User: The target is methylated-DNA--protein-cysteine methyltransferase, a DNA repair protein, from Xanthomonadaceae.

Its sequence: MDSADEAKVWKVIRAIPAGTVLGYGEVGRLAGFPKRARWVAKLLASKTPAGLPWHRVLRSDGKIAFAEGSSGYERQLAALKKEGVEVRNGRVLKKRVVTEDEHLWGPPV

The starting design, a 78-residue minibinder: HVSPEEMKMVKEIISELEKKMFKIIRKLIKEFKEMLEKQGMSGEELDEAVFRFEAKLHVEKNFILDDIKDELIEQLEQ

Modelled complex:
């Protein structure tokens, strides 16, 4: 995977609206890399482009991956709460705001 | 192929493993932070390095658990 592939992932993540979350696999699919959830997650752990809303990307089960009380957990939790996303026991409660297709994330004009 | 009861068992195994891995990760992060402090790191530089290390550990934890879950499901479907 090269820097052009990474840019596609960044583009998808930057397009996630505040108050919405996606799973790593969903980000991969929208970026053109189906079944690459593992690669997307590793990419985010290694790199954090300035201003990227990485906090909006979670596991598909809605859990914050960091242990409660850790620095990473508190950073992600605070960012999600600021955007009105409810979190209980480390899990996002708000259902994903998703149409049945990718129309919110469709190609730019 | 996989019954609801079997899937519940798989989820319980994964949950228990995750609890154990959280304990290990917490210890590793503490040791990593202490090592960096010994080398003279402090402030925001230290906090960012620890955050990055923590992120990498949790990503690897999640992969291990996903791989184990997939293997358990495959065995049950055999």
């Amino acid at each position: 995977m090269d820097s052009a592939d990474e840019a596609k992932v960044w583009k998808v993540i930057r397009a996630i609206p505040a108050g919405t979350v996606l799973g790593y696999g969903e980000v991969g699919r929208l970026a053109g890399f189906p079944k690459r959830a593992r690669w997307v997650a590793k990419l985010l752990a290694s790199k954090t482009p300035a201003g990227l809303p990485w906090h909006r990307v979670l596991r598909s089960d809605g859990k914050i991956a960091f242990a409660e009380g850790s620095s990473g957990y508190e950073r992600q939790l605070a960012a999600l709460k600021k955007e009105g996303v409810e979190v209980r026991n480390g899990r996002v409660l708000k259902k994903r705001v998703v149409t049945e297709d990718e129309h919110l994330w469709g190609p730019p004009v | 192929h996989v019954s609801p009861e079997e899937m519940k068992m798989v989820k319980e195994i994964i949950s228990e493993l995750e609890k154990k891995m959280f304990k290990i990760i917490r210890k590793l992060i503490k040791e990593f932070k202490e090592m960096l402090e010994k080398q003279g790191m402090s402030g925001e530089e230290l906090d960012e390095a620890v955050f990055r290390f923590e992120a990498k550990l949790h990503v690897e934890k999640n992969f291990i658990l996903d791989d184990i879950k997939d293997e358990l499901i495959e065995q049950l479907e055999q």

What is the site like?

Model: It is a patch of helices and loops, with nonpolar residues such as Ala41, Ala45 and Phe66 alongside positively charged Arg38, Lys42, Arg59 and Arg75. The binder meets it mainly through its second helix. All structures and binding changes here are computed predictions, not laboratory measurements.

User: Characterise the binding outcome of the binder mutation His58→Tyr.

Model: Improved binding is predicted. In the second helix, histidine rests against target Ala65, Phe66 and Ala67 and hydrogen-bonds to both alanine backbones. Tyrosine keeps only the packing with Phe66 and Ala67, and hydrogen bonds elsewhere to target Ser70 and Arg59 disappear. Its larger ring may suit this loop, though the contacts do not clearly explain the gain. This variant becomes the baseline.

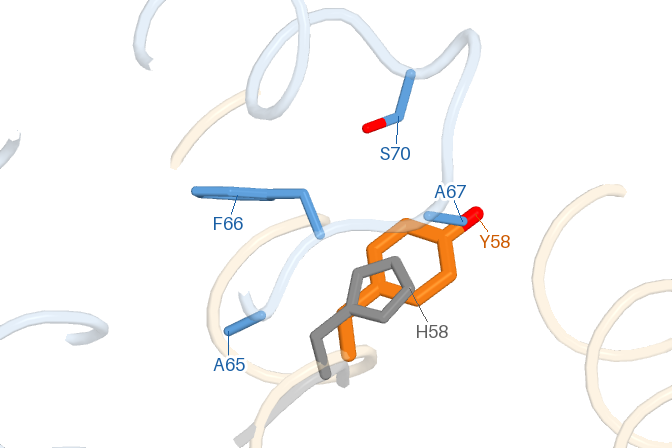
His58→Tyr beside target Ala65, Phe66, Ala67 and Ser70, with the old side chain gray, the new one orange and target residues blue. The close-ups each come from a single predicted structure, whose polar contacts are dashed; a bond that most other predictions lack is treated as absent in the text.

User: Tighter or looser binding after Glu37→Gln?

Model: Neither, really, as modelled. This first-helix position makes no lasting contact with the target, with or without its charge. The baseline keeps Glu37.

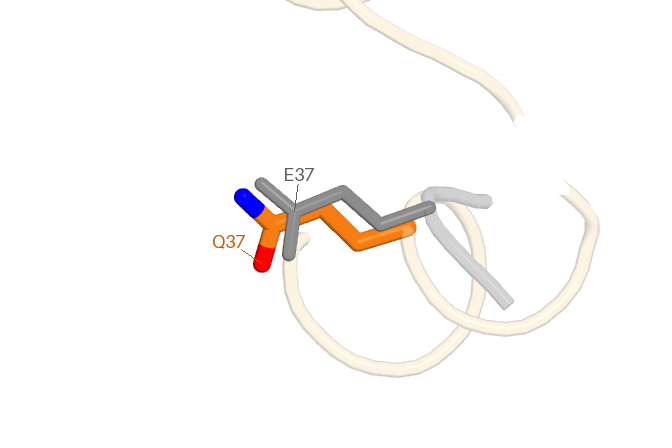
Glu37→Gln, with no target residue near enough to draw.

User: Give a verdict on Tyr58→Met: tighter, looser, or the same?

Model: Looser, by prediction. Methionine touches target Ala65 as well as Phe66 and Ala67, and the hydrogen bonds to Ser70 and Arg59 return. However, binder Val59 leaves target Ala45, and binder Asp66 loses its salt bridge to target Arg59. A flat ring may seat the helix better than a flexible chain. Tyr58 stays.

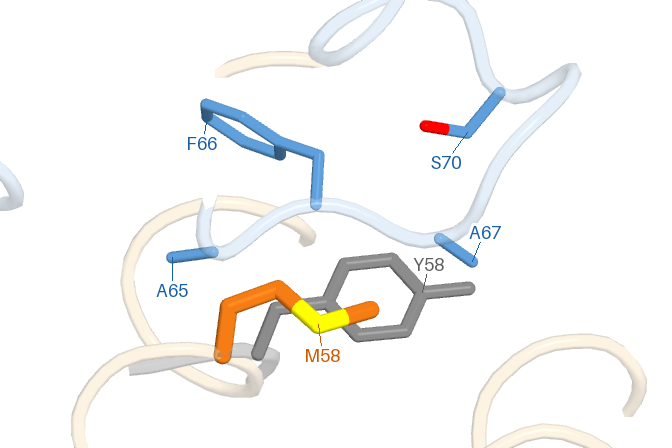
Tyr58→Met beside target Ala65, Phe66, Ala67 and Ser70.

User: Does Phe63→Asn impair binding?

Model: Yes, predicted binding is impaired. Phenylalanine, further along the second helix, lies against target Arg38 and Ala41, while the smaller asparagine reaches only Arg38. New polar contacts from binder Asp47 to target Arg75 and binder Asp70 to target Arg38 apparently do not compensate.

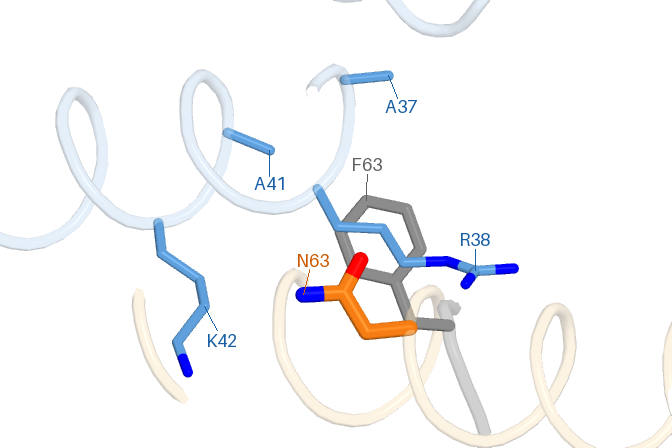
Phe63→Asn beside target Ala37, Arg38, Ala41 and Lys42.

User: How would you characterise binding with Phe63→Asp?

Model: Greatly impaired, in the prediction. The ring that covers target Arg38 and Ala41 is gone, and the binder cannot be placed reliably. A negative charge near arginine is evidently no guarantee of a fit.

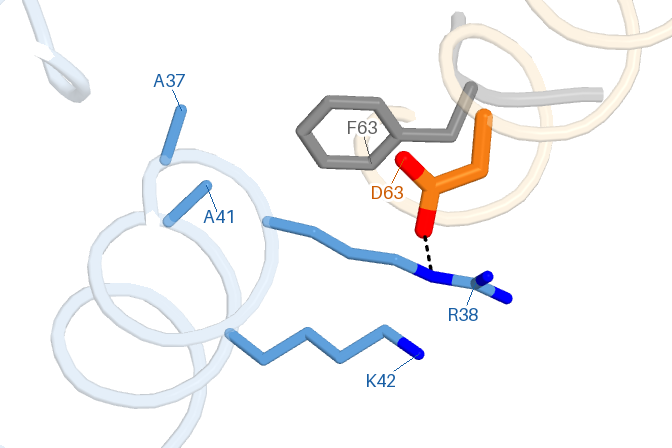
Phe63→Asp beside target Ala37, Arg38, Ala41 and Lys42.

User: Tighter or looser after Phe63→Trp?

Model: Looser, as computed. Tryptophan keeps contact with target Arg38 and Ala41 and adds Ala37. The bulkier ring may fit less comfortably despite touching more.

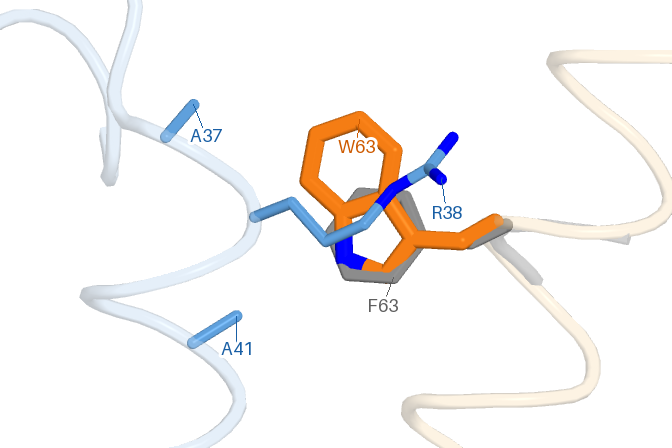
Phe63→Trp beside target Ala37, Arg38 and Ala41.

User: What is the verdict on Arg52→Lys?

Model: Much looser binding is expected. This second-helix arginine hydrogen-bonds to target Thr48 and the backbones of Leu44 and Ala45, while lying along Ser46 and Lys47. Lysine only grazes Ala45. Both are positive, so what probably matters is arginine's branched tip, which can donate several hydrogen bonds at once.

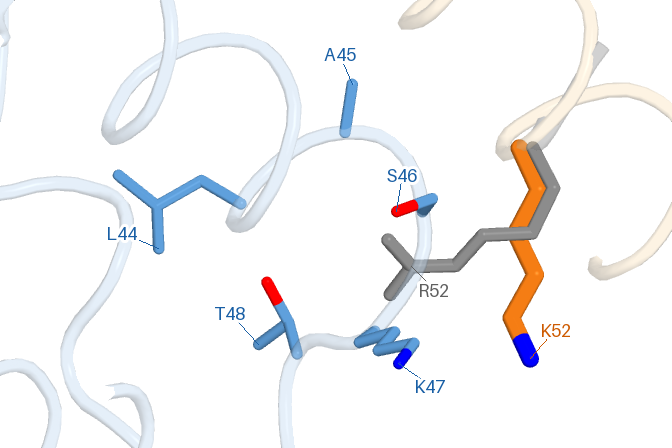
Arg52→Lys beside target Leu44, Ala45, Ser46, Lys47 and Thr48.

User: Does Glu54→Lys impair binding?

Model: Yes, severely, according to the prediction. Glutamate hydrogen-bonds to the backbone of target Gly72, near the start of a helix, where negative charge is generally favored. Lysine cannot accept that bond, a plausible cause, although its complex is too uncertain to interpret.

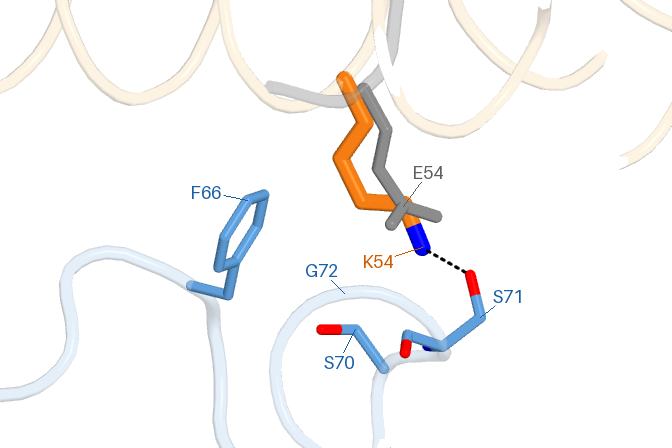
Glu54→Lys beside target Phe66, Ser70, Ser71 and Gly72.

User: Characterise the outcome of Phe63→Tyr.

Model: Modelled binding is greatly impaired. Tyrosine adds only a hydroxyl to the ring facing target Arg38 and Ala41, yet no dependable bound arrangement emerges. The contacts leave so large a loss unexplained.

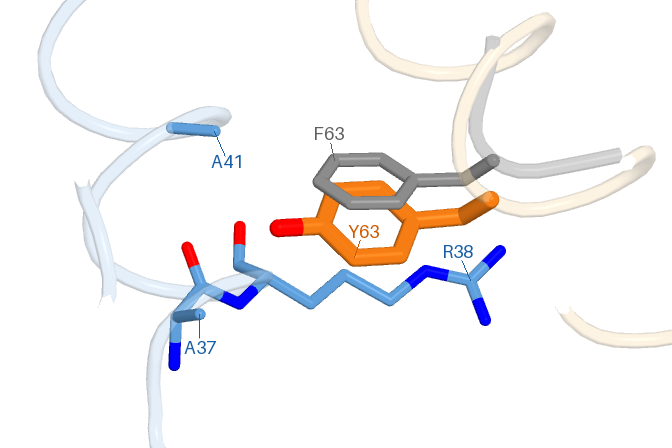
Phe63→Tyr beside target Ala37, Arg38 and Ala41.

User: Is binding tighter or looser with Glu60→Gln?

Model: Looser, by prediction. Glutamate forms a salt bridge from the second helix to target Lys42, which neutral glutamine hardly contacts. Their sizes are similar, pointing to the charge as the useful feature.

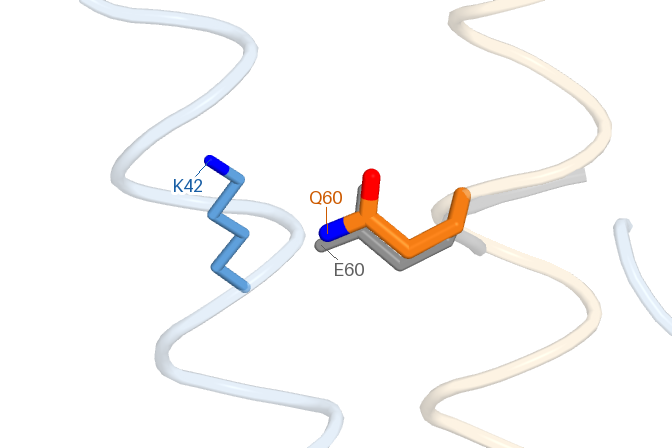
Glu60→Gln beside target Lys42.

User: Your verdict on Leu65→Ile: tighter, looser, or the same?

Model: Tighter, as modelled. Neither side chain consistently touches the target, so contacts do not explain it. Isoleucine branches closer to the backbone and might alter how the second helix sits. Ile65 joins Tyr58 in the baseline.

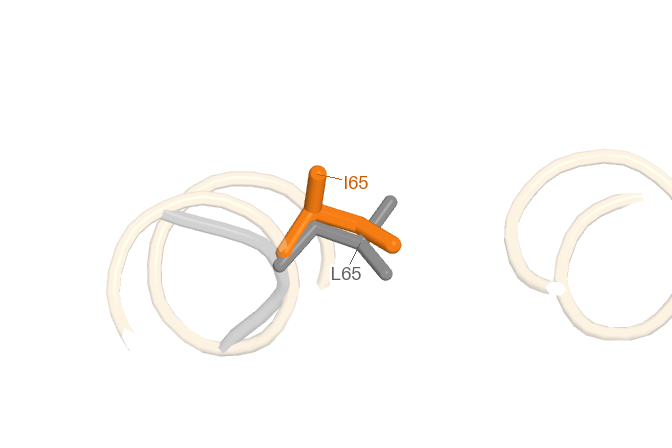
Leu65→Ile, with no target residue near enough to draw.

User: Does Glu48→Ile impair binding?

Model: Yes, weaker binding is predicted. Early in the second helix, glutamate pairs with target Arg75, whereas isoleucine finds no stable partner. Binder Arg52 gains a hydrogen bond to the backbone of target Thr48, seemingly too little to replace the salt bridge.

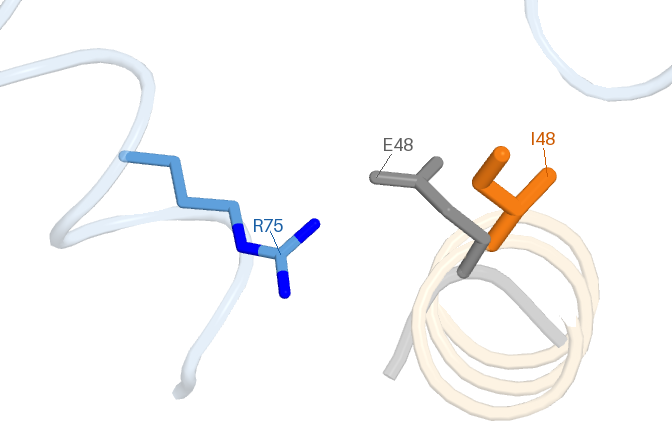
Glu48→Ile beside target Arg75.

User: Characterise binding after Asp67→Tyr.

Model: It is predicted to be greatly impaired. Aspartate, late in the second helix, forms a salt bridge with target Arg38. With tyrosine the binder's placement becomes uncertain, perhaps through lost charge, added bulk or both.

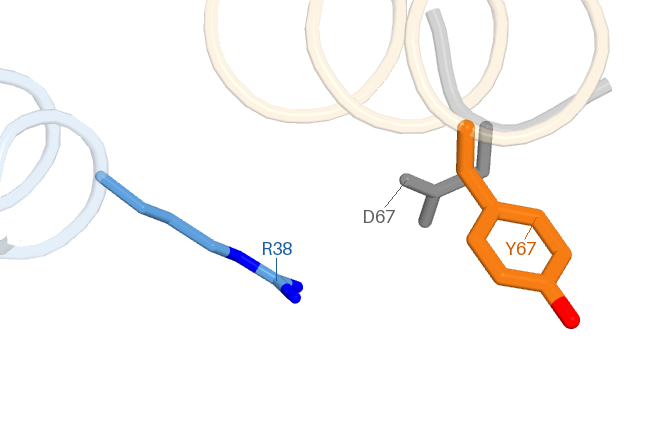
Asp67→Tyr beside target Arg38.

User: Tighter or looser after Asp66→Gly?

Model: Looser, as computed. The salt bridge to target Arg59 vanishes, and binder Lys61 now sits near that arginine, positive against positive. Glycine may also make the helix less stable.

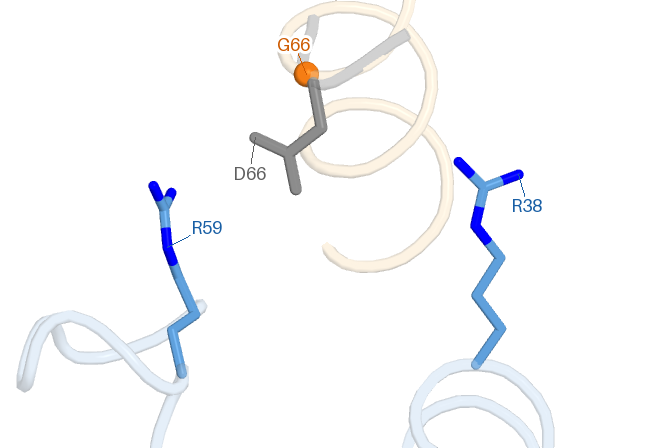
Asp66→Gly beside target Arg38 and Arg59.

User: Give a verdict on Phe63→Leu.

Model: Looser binding is expected. In this baseline, phenylalanine contacts target Arg38, Ala41 and Lys42. Leucine keeps Arg38 and Lys42 but misses Ala41, suggesting that being nonpolar is not sufficient here.

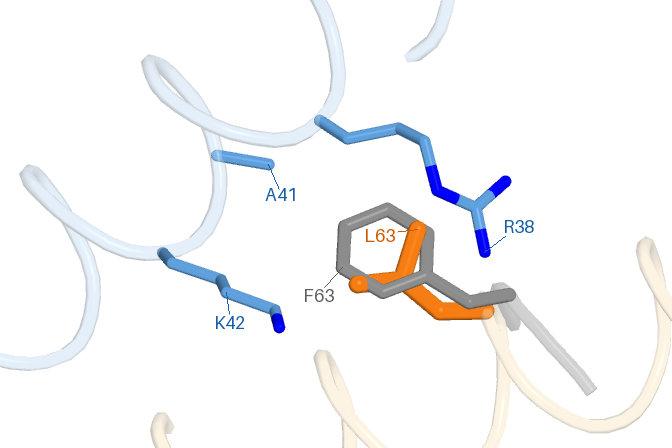
Phe63→Leu beside target Arg38, Ala41 and Lys42.

User: Does Val59→Tyr impair binding?

Model: Yes, predicted binding is far weaker. Valine sits mid-interface against target Ala41, Lys42 and Ala45. Tyrosine leaves Lys42 and extends to target Tyr24, Leu44, Ala65 and Phe66. Meanwhile binder Glu60 switches from target Lys42 to Arg38, binder Glu54 loses a hydrogen bond to target Ser71, and binder Lys61 nears the like charge of target Arg59. The ring probably forces its neighbors out of position.

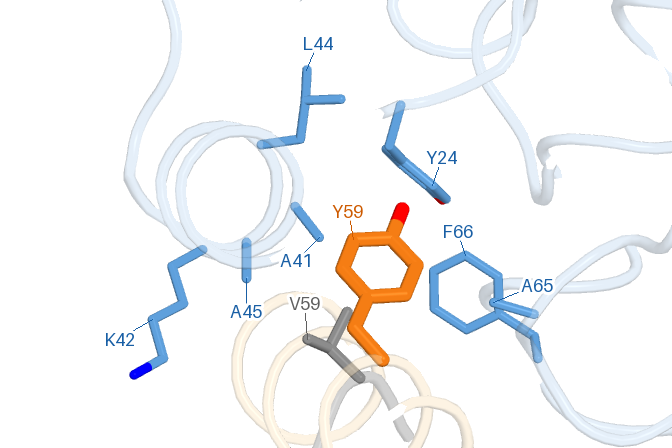
Val59→Tyr among target Tyr24, Ala41, Lys42, Leu44, Ala45, Ala65 and Phe66.

User: Characterise the outcome of Lys56→Asn.

Model: Modelled binding is essentially unchanged. Lysine lies against target Ala45 and Ser46. Asparagine gives up Ser46 but adds a hydrogen bond to the Ala45 backbone, apparently an even trade. The baseline keeps Lys56.

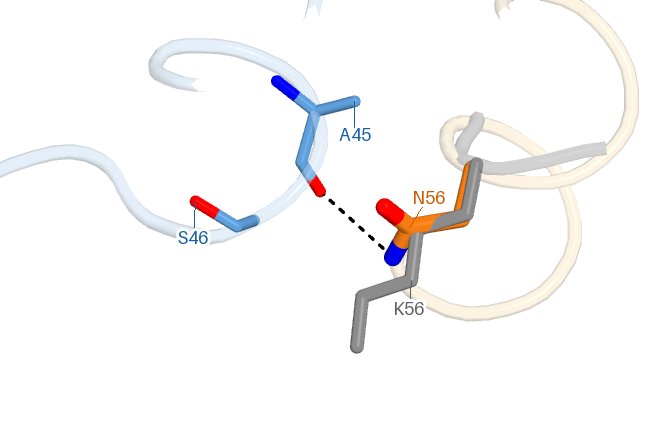
Lys56→Asn beside target Ala45 and Ser46.

User: Tighter or looser after Phe63→Asn on the current baseline?

Model: Tighter, by prediction, and this variant becomes the baseline. Asparagine gives up phenylalanine's contacts with target Ala41 and Lys42, but stays against Arg38 and hydrogen-bonds to it. Binder Val59 also loses touch with target Ala45. With Leu65 in the binder, the same mutation lacks that hydrogen bond and fares worse, so Ile65 may help position the amide.

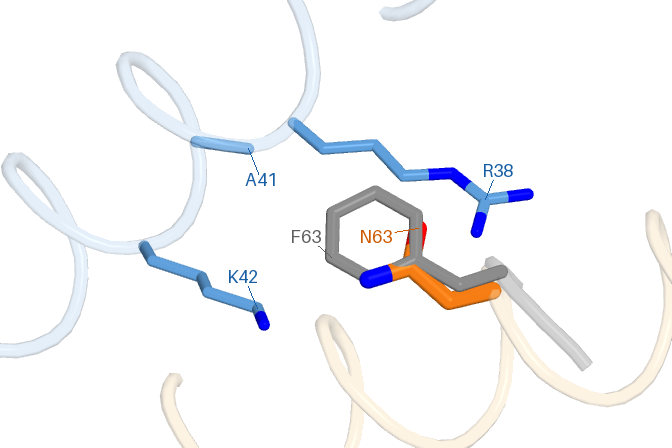
Phe63→Asn beside target Arg38, Ala41 and Lys42.

User: Which design is best overall?

Model: The one carrying His58→Tyr, Leu65→Ile and Phe63→Asn. It is predicted to bind far better than the start, with a confidently modelled interface.

Its sequence: HVSPEEMKMVKEIISELEKKMFKIIRKLIKEFKEMLEKQGMSGEELDEAVFRFEAKLYVEKNNIIDDIKDELIEQLEQ

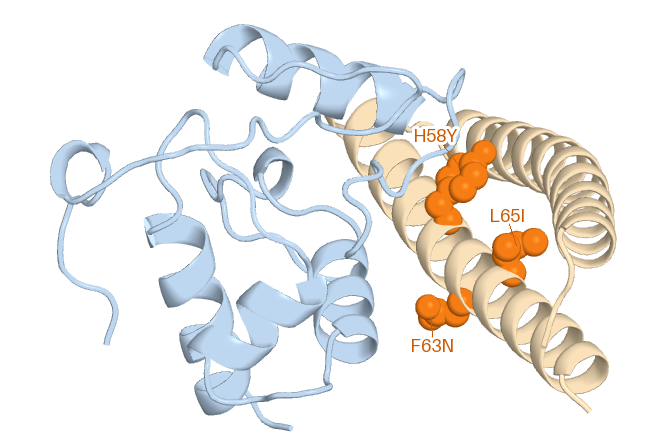
The final complex, with the target pale blue, the binder pale orange and side chains that differ from the start as orange spheres.

User: What does this target want from a binder?

Model: The predictions favor a helix whose acidic side chains meet the target's positive ones: binder Glu48, Glu60, Asp66 and Asp67 pair with target Arg75, Lys42, Arg59 and Arg38, respectively. They also favor binder Arg52 and Glu54 for hydrogen bonds to the target backbone, tyrosine at 58 and compact valine at 59. Binder Phe51 and Ala55 pack around target Phe66, though no variant tests them. At binder position 63, asparagine is preferred alongside Ile65, while phenylalanine is the best option tried alongside Leu65.

The predictions argue against removing those acidic charges, replacing Arg52 with lysine, crowding position 59, or placing aspartate, tyrosine, tryptophan or leucine at 63.